# Designing a minibinder for a DUF2294 family protein

How can a small helical protein cover a surface where oily and aromatic side chains lie among charged and polar ones? Burying nonpolar groups is favorable, but polar groups that lose their water need new partners. This is the problem posed by the target, a DUF2294 family protein from a Caldilineaceae bacterium.

Target sequence: MNGHYVNSYVNSSATLATSAPYAGRAPAWQQSRVTQGQLDAVALRCRQVLDESMQRVGSCAVAALNEGVLTLRVEHSLAAAEHQVMRRATGRQLFQHYVEELAEQVYPEFAQQIENILPYAVTYARVKVDCDGDCIVFSFGLRSRVS

Starting binder: MKRRITLEDLDALEEALEKALENGDEFNEDVMDEFFDEFPPDDEAAKEHKELLVFPFKRLRKEDDDIDSKEILEALLDFIEALKARVEFFQRRR

Predicted starting complex, target first:
Amino acid sequence: MNGHYVNSYVNSSATLATSAPYAGRAPAWQQSRVTQGQLDAVALRCRQVLDESMQRVGSCAVAALNEGVLTLRVEHSLAAAEHQVMRRATGRQLFQHYVEELAEQVYPEFAQQIENILPYAVTYARVKVDCDGDCIVFSFGLRSRVS
Amino acid sequence: MKRRITLEDLDALEEALEKALENGDEFNEDVMDEFFDEFPPDDEAAKEHKELLVFPFKRLRKEDDDIDSKEILEALLDFIEALKARVEFFQRRR
Repeated sequence: MNGHYVNSYVNSSATLATSAPYAGRAPAWQQSRVTQGQLDAVALRCRQVLDESMQRVGSCAVAALNEGVLTLRVEHSLAAAEHQVMRRATGRQLFQHYVEELAEQVYPEFAQQIENILPYAVTYARVKVDCDGDCIVFSFGLRSRVS
Repeated sequence: MKRRITLEDLDALEEALEKALENGDEFNEDVMDEFFDEFPPDDEAAKEHKELLVFPFKRLRKEDDDIDSKEILEALLDFIEALKARVEFFQRRR
């Protein structure tokens, strides 16, 4: 597995030492070990995954890590027709559910891209459509792979 | 997801839903199931599209089983228009 699937050896290495609890989202893992270049790489790779699932040419993706939560914000990602759908409360619920179903199909690949680039394991994933913000926001819970 | 839904499939579904709306029919998930039953049972693409179109609707009904059928049909018609735009975009990118 050419670097994208090295979870077995990197996952077992003691790269993040046991000086702090690895389950905490606030103290141990908001550190300087994640560079902006790594966040940009995550955003690029995850956007490529979304392109294959009939996604949004012209959108851009921005990744940010805050207190153990990685957010991937896909901006300019809602078409005019999708805004029209969401003018109805029922349409907003339907579209949110649609995006949730689509996201469930791609979460394993998102997690793989994140874990290939960042020294973390993904513990949960969720998605929210933000019609007013013209974006789709993914959130990934992260934890250290060290003991 | 191997084969994506086509504009012809969406047009056919849209026509079925418009007919139901015009007739004042009660809409339920069986309309969607009946539409997708027109495809061969081993058509994996049709199964995938059914899951992406039908499952969100079924979740919506579970969350609020009092939703008016007319409102649901209108929301589905709007949603199909959004999907048609997406299919057109994808076809141009191939």

All structures and outcomes here are computed predictions, plausible but untested by experiment. Each round mutates the running best and is compared with it. Target residues are labelled as such; all others belong to the binder.

## Round 1

What happens with P to R at position 56 and F to W at position 57, both in helix 3?

Result: The variant is expected to be a much weaker binder, so the starting design stays. P56 nestles against target H97, Y98 and E101, while F57 only grazes target L94. The variant cannot be placed reliably on the target. A long arginine may not fit where compact proline sits, though the tryptophan could also contribute.

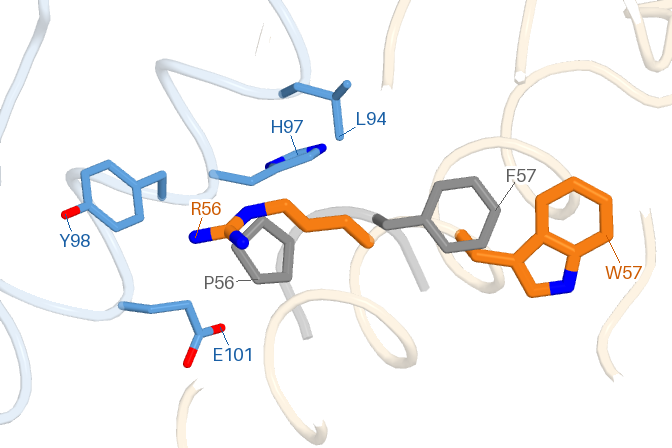
P to R at position 56 and F to W at position 57 near target L94, H97, Y98 and E101, with old side chains gray, new ones orange and target residues blue. These views use one predicted model apiece and draw its polar contacts as dashes; only those that persist from model to model count as bonds in the text.

## Round 2

What does L to I at position 83, in helix 4, do?

Result: The modelled interface improves, and this becomes the running best. Both side chains rest against target Y98, so the contacts do not explain the gain. Isoleucine branches nearer the backbone and may fit the ring better.

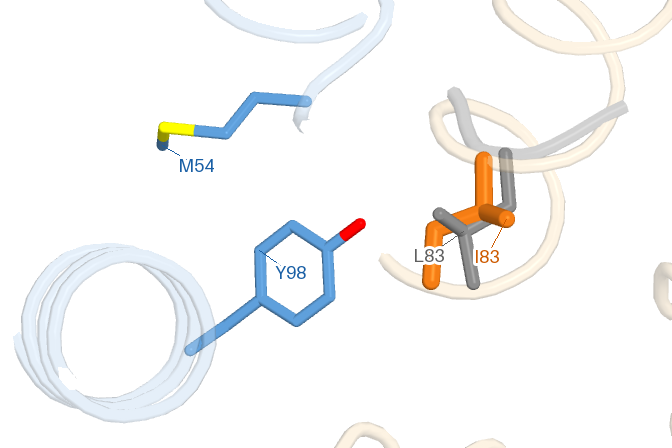
L to I at position 83, with target M54 and Y98.

## Round 3

How does helix 4 take L to I at position 76 and A to K at position 82?

Result: The pair is expected to hurt badly and is dropped. L76 lies against target L94, and A82 sits close to target A81 and E82. No dependable arrangement emerges for the variant. Lysine could in principle pair with that glutamate but may lack room; its effect cannot be separated from that of I76.

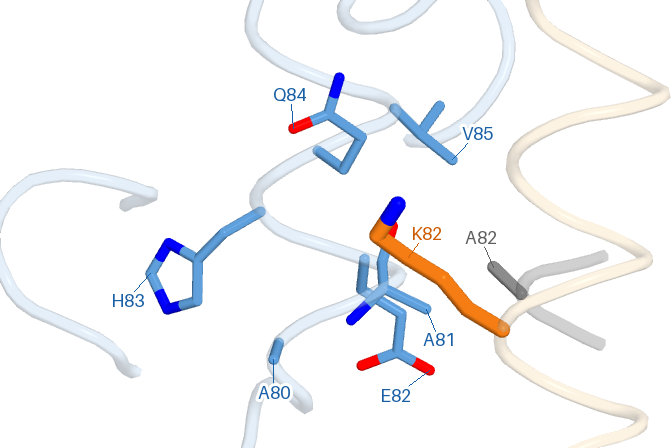
A to K at position 82, with the variant overlaid on the earlier design's pose, near target A81, E82 and V85.

## Round 4

What about A to V at position 75 and I to V at position 80, also in helix 4?

Result: This design is expected to be a stronger binder, and both mutations carry forward. A75 touches only target T90, whereas V75 also reaches target R88 and G91. Position 80 has no lasting contact either way. L60 gains packing with target L94 as L76 loses it, and E71 stops packing against target T90. The larger valine at 75 plausibly fills spare space, although neither mutation is tested alone.

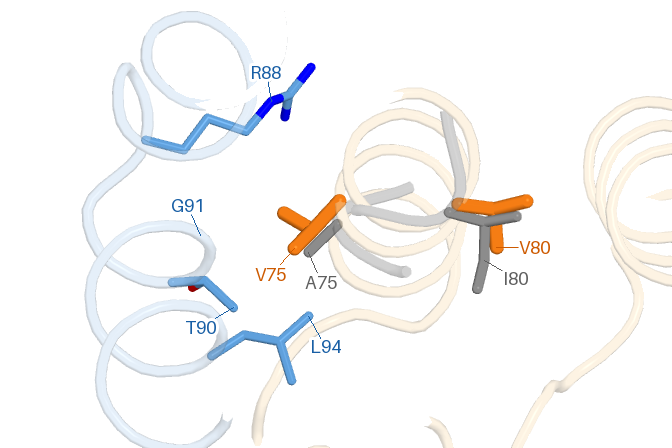
A to V at position 75 and I to V at position 80, with target R88, T90, G91 and L94.

## Round 5

What follows from V to P at position 75 and R to Q at position 94, the chain's end?

Result: The modelled interface deteriorates sharply, and the running best stands. P75 retains only target T90, while position 94 stays uninvolved. The hydrogen bond from E71 to target T90 and the salt bridge from E74 to target R88 both disappear. Proline cannot donate a backbone hydrogen bond, so it may distort helix 4 and displace these neighbors.

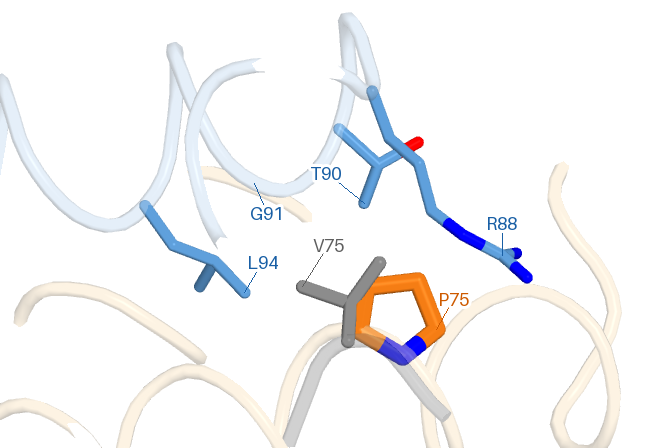
V to P at position 75, with target R88, T90, G91 and L94.

## Round 6

What is the effect of E to R at position 71, in helix 4?

Result: The charge reversal is expected to hurt greatly and is not kept. E71 hydrogen-bonds to target T90; arginine instead puts a positive charge near target R88. E74 loses its salt bridge to that residue, and D78 loses contact with target V85. Repulsion probably unsettles this acidic stretch.

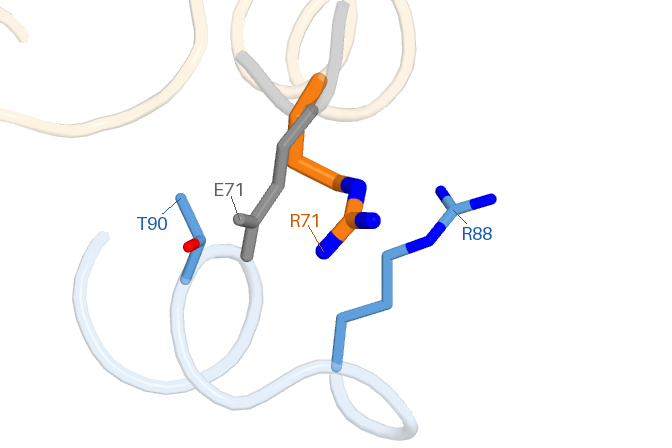
E to R at position 71, with target R88 and T90.

## Round 7

How do F to Y at position 57 and E to V at position 63 fare in helix 3?

Result: A much weaker binder is expected, so neither stays. Tyrosine skims target L94 just as phenylalanine does. Valine cannot reproduce the hydrogen bond from E63 to target H97 and finds no other partner, making it the likelier cause.

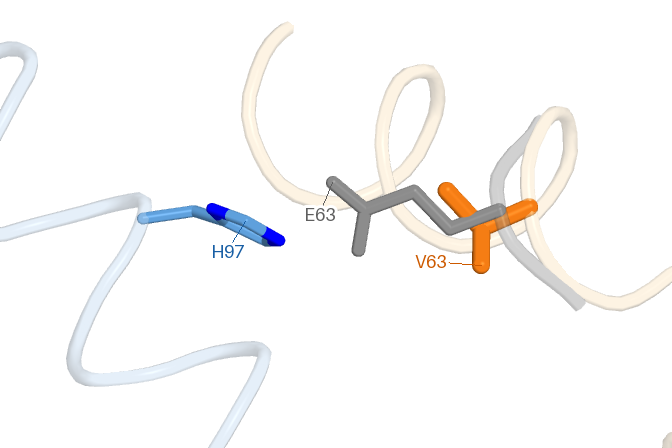
E to V at position 63, with target H97.

## Round 8

What comes of I to H at position 67, in a loop, and E to Y at position 74, in helix 4?

Result: The modelled interface deteriorates severely, and both are discarded. Histidine gives up isoleucine's packing against target T90, and tyrosine trades the salt bridge with target R88 for a glancing touch. E71's hydrogen bond to target T90 also goes. Lost packing and lost charge pairing may both matter.

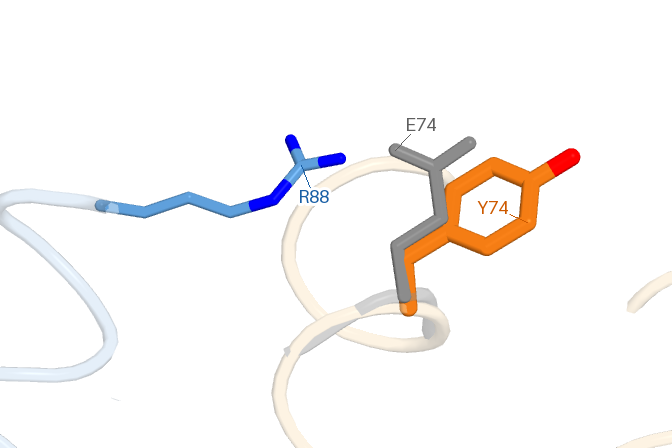
E to Y at position 74, with target R88.

## Round 9

And I to L at position 67, with R to V at position 93, late in helix 4?

Result: Together they are expected to hurt, leaving the running best unchanged. Leucine only brushes target T90, where isoleucine packs. Valine loses the contact R93 makes with target V57. Shape may matter at the first site and reach at the second.

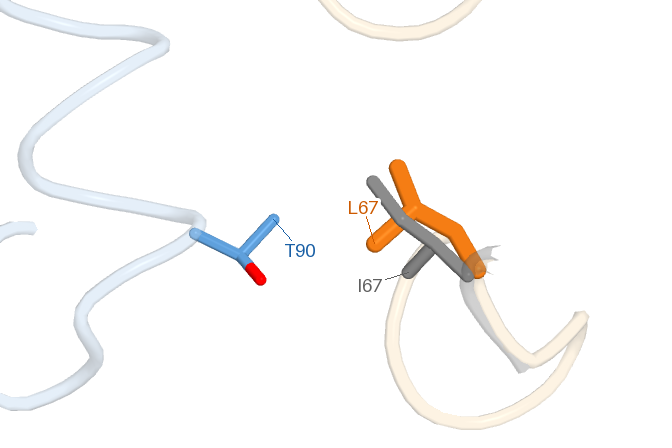
I to L at position 67, with target T90.

## Round 10

What if helix 3 receives L to F at position 60 and E to S at position 63?

Result: This variant is expected to be a far weaker binder and is set aside. L60 fits among target T90, Q93 and L94, and E63 bonds to target H97. The variant's placement is too uncertain to read contacts from. Phenylalanine may crowd its site, and serine may fall short of the histidine.

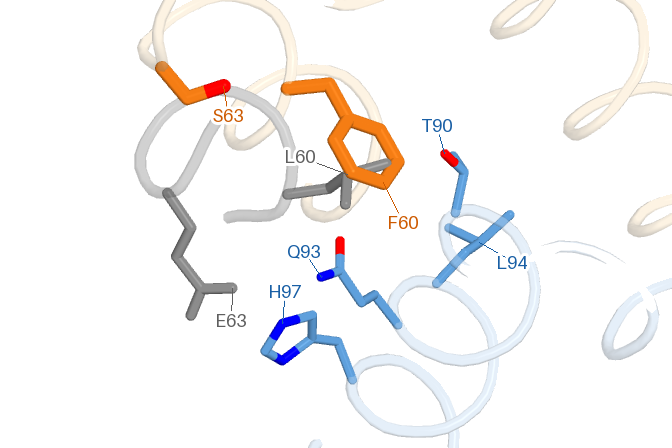
L to F at position 60 and E to S at position 63, with target T90, Q93, L94 and H97.

## Round 11

What do D to N at position 64, in a loop, and F to Y at position 90, in helix 4, bring?

Result: They are expected to help, and both join the running best. D64 has no regular partner, but N64, whose amide can donate as well as accept, hydrogen-bonds to target Q93. Y90 keeps the ring's contacts with target Q55 and V57. L52 gains target Y98, while E71's bond to target T90 and F89's packing with target V57 lapse. The new hydrogen bond could explain the gain, but tyrosine may share the credit.

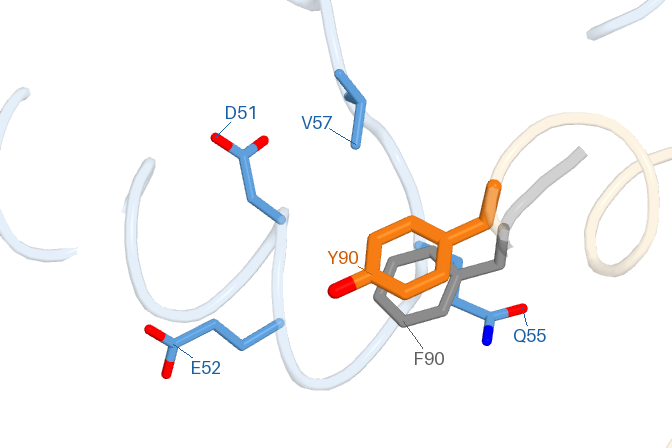
F to Y at position 90, with target D51, E52, Q55 and V57.

## Round 12

How does the design respond to R to V at position 3, in the opening loop, and P to A at position 56?

Result: The modelled interface deteriorates greatly, so neither is retained. A56 keeps target H97 and Y98 but loses target E101, and E51 loses its hydrogen bond to target Q105. Yet V3 gains target L102 and Q105, and H49 and L53 engage target Y98. These mixed changes do not readily explain so large a setback; replacing proline may alter how helix 3 sits.

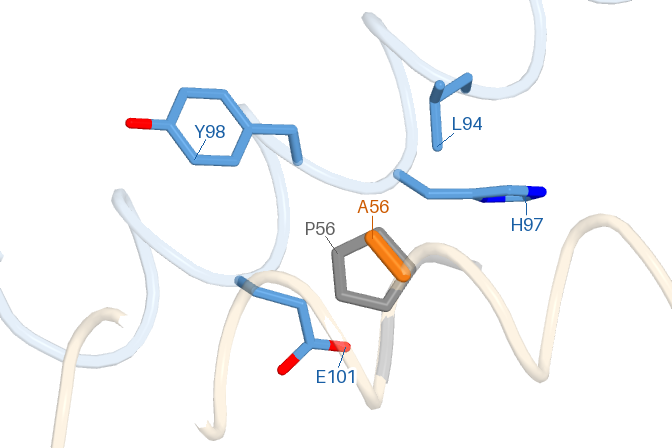
P to A at position 56, with target L94, H97, Y98 and E101.

## Round 13

What happens with M to S at position 1, the chain's start, and F to K at position 89, in helix 4?

Result: Predicted binding is about the same, and the running best remains. Neither residue at position 1 holds the target, while K89 leans on target V57, which F89 hardly reaches. R4 gains a salt bridge to target E52, and I5 a backbone hydrogen bond to target Q55. Lost contacts at E51, I67 and D78 may offset these gains.

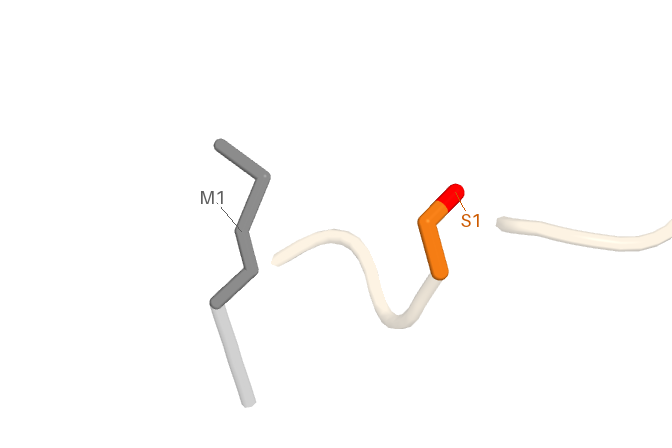
M to S at position 1, with the old binder overlaid on the new pose and no target residue near enough to draw.

## Round 14

What does R to L at position 4, in the opening loop, do?

Result: A weaker binder is expected, and R4 stays. Arginine has no persistent contact in the running best, whereas leucine meets target Q55. However, E51, L52 and D78 lose contacts with target Q105, Y98 and V85, respectively. The peripheral gain seems to cost contacts along the main helices.

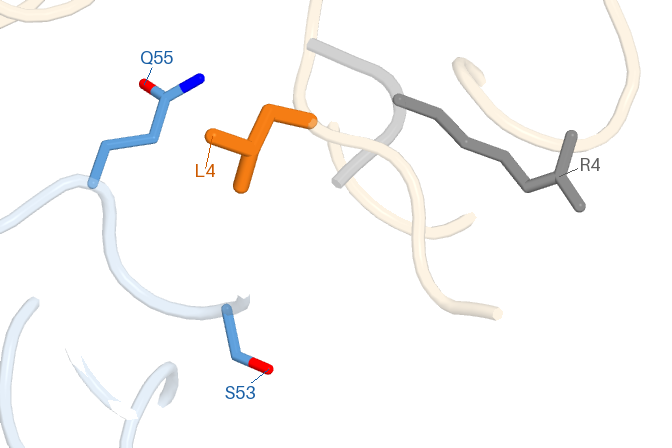
R to L at position 4, with target S53 and Q55.

## Round 15

How does E to M at position 63 fare by itself?

Result: It is expected to hurt severely and is dropped. Methionine has similar length but replaces the hydrogen bond to target H97 with a faint touch. E51, L52 and R86 also lose contacts, although E71 bonds to target T90 and D78 pairs with target R87. Consistent with the valine and serine variants, this suggests that position 63 needs both reach and a good hydrogen-bond acceptor.

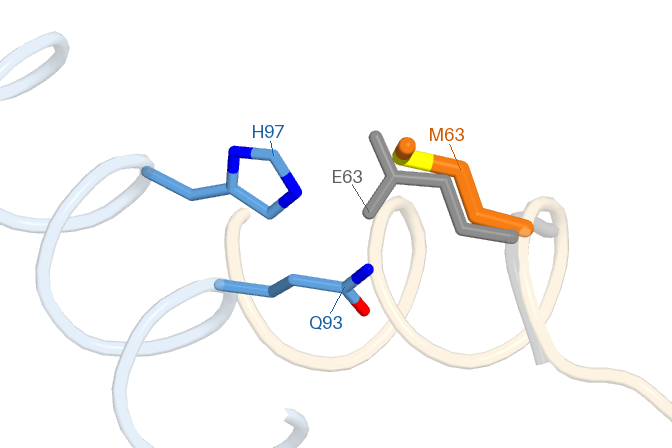
E to M at position 63, with target Q93 and H97.

## What does this target want from a binder?

The overall best is the round 11 design, expected to be a much stronger binder than the start. It carries N64, V75, V80, I83 and Y90.

Final binder: MKRRITLEDLDALEEALEKALENGDEFNEDVMDEFFDEFPPDDEAAKEHKELLVFPFKRLRKENDDIDSKEILEVLLDFVEAIKARVEFYQRRR

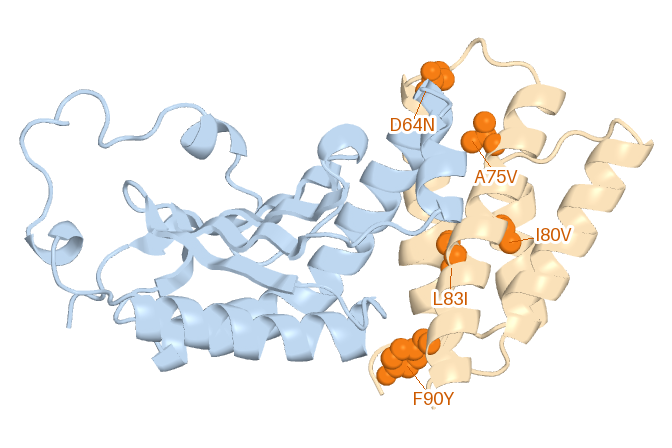
The final complex, with the target pale blue, the binder pale orange and side chains that differ from the start as orange spheres.

The predictions favor a closely fitted nonpolar center on helices 3 and 4. L52, P56, F79 and I83 surround target Y98, while L60, V75 and loop residue I67 cover target T90. Small A82 sits against target A81, and aromatic Y90 and long R93 reach target V57.

Around this center, they favor matched polar partners: glutamate at 63 for target H97, acidic E74 and D78 for target R88, R59 for target E100 and E101, and R86 for target E82. E51 and N64 add hydrogen bonds to target Q105 and Q93.

They argue against a positive charge at 71, a nonpolar residue at 63 and leucine at 4. Less certainly, because these mutations come in pairs, they disfavor replacing P56 or E74, adding bulk at 60 or 82, and placing proline at 75.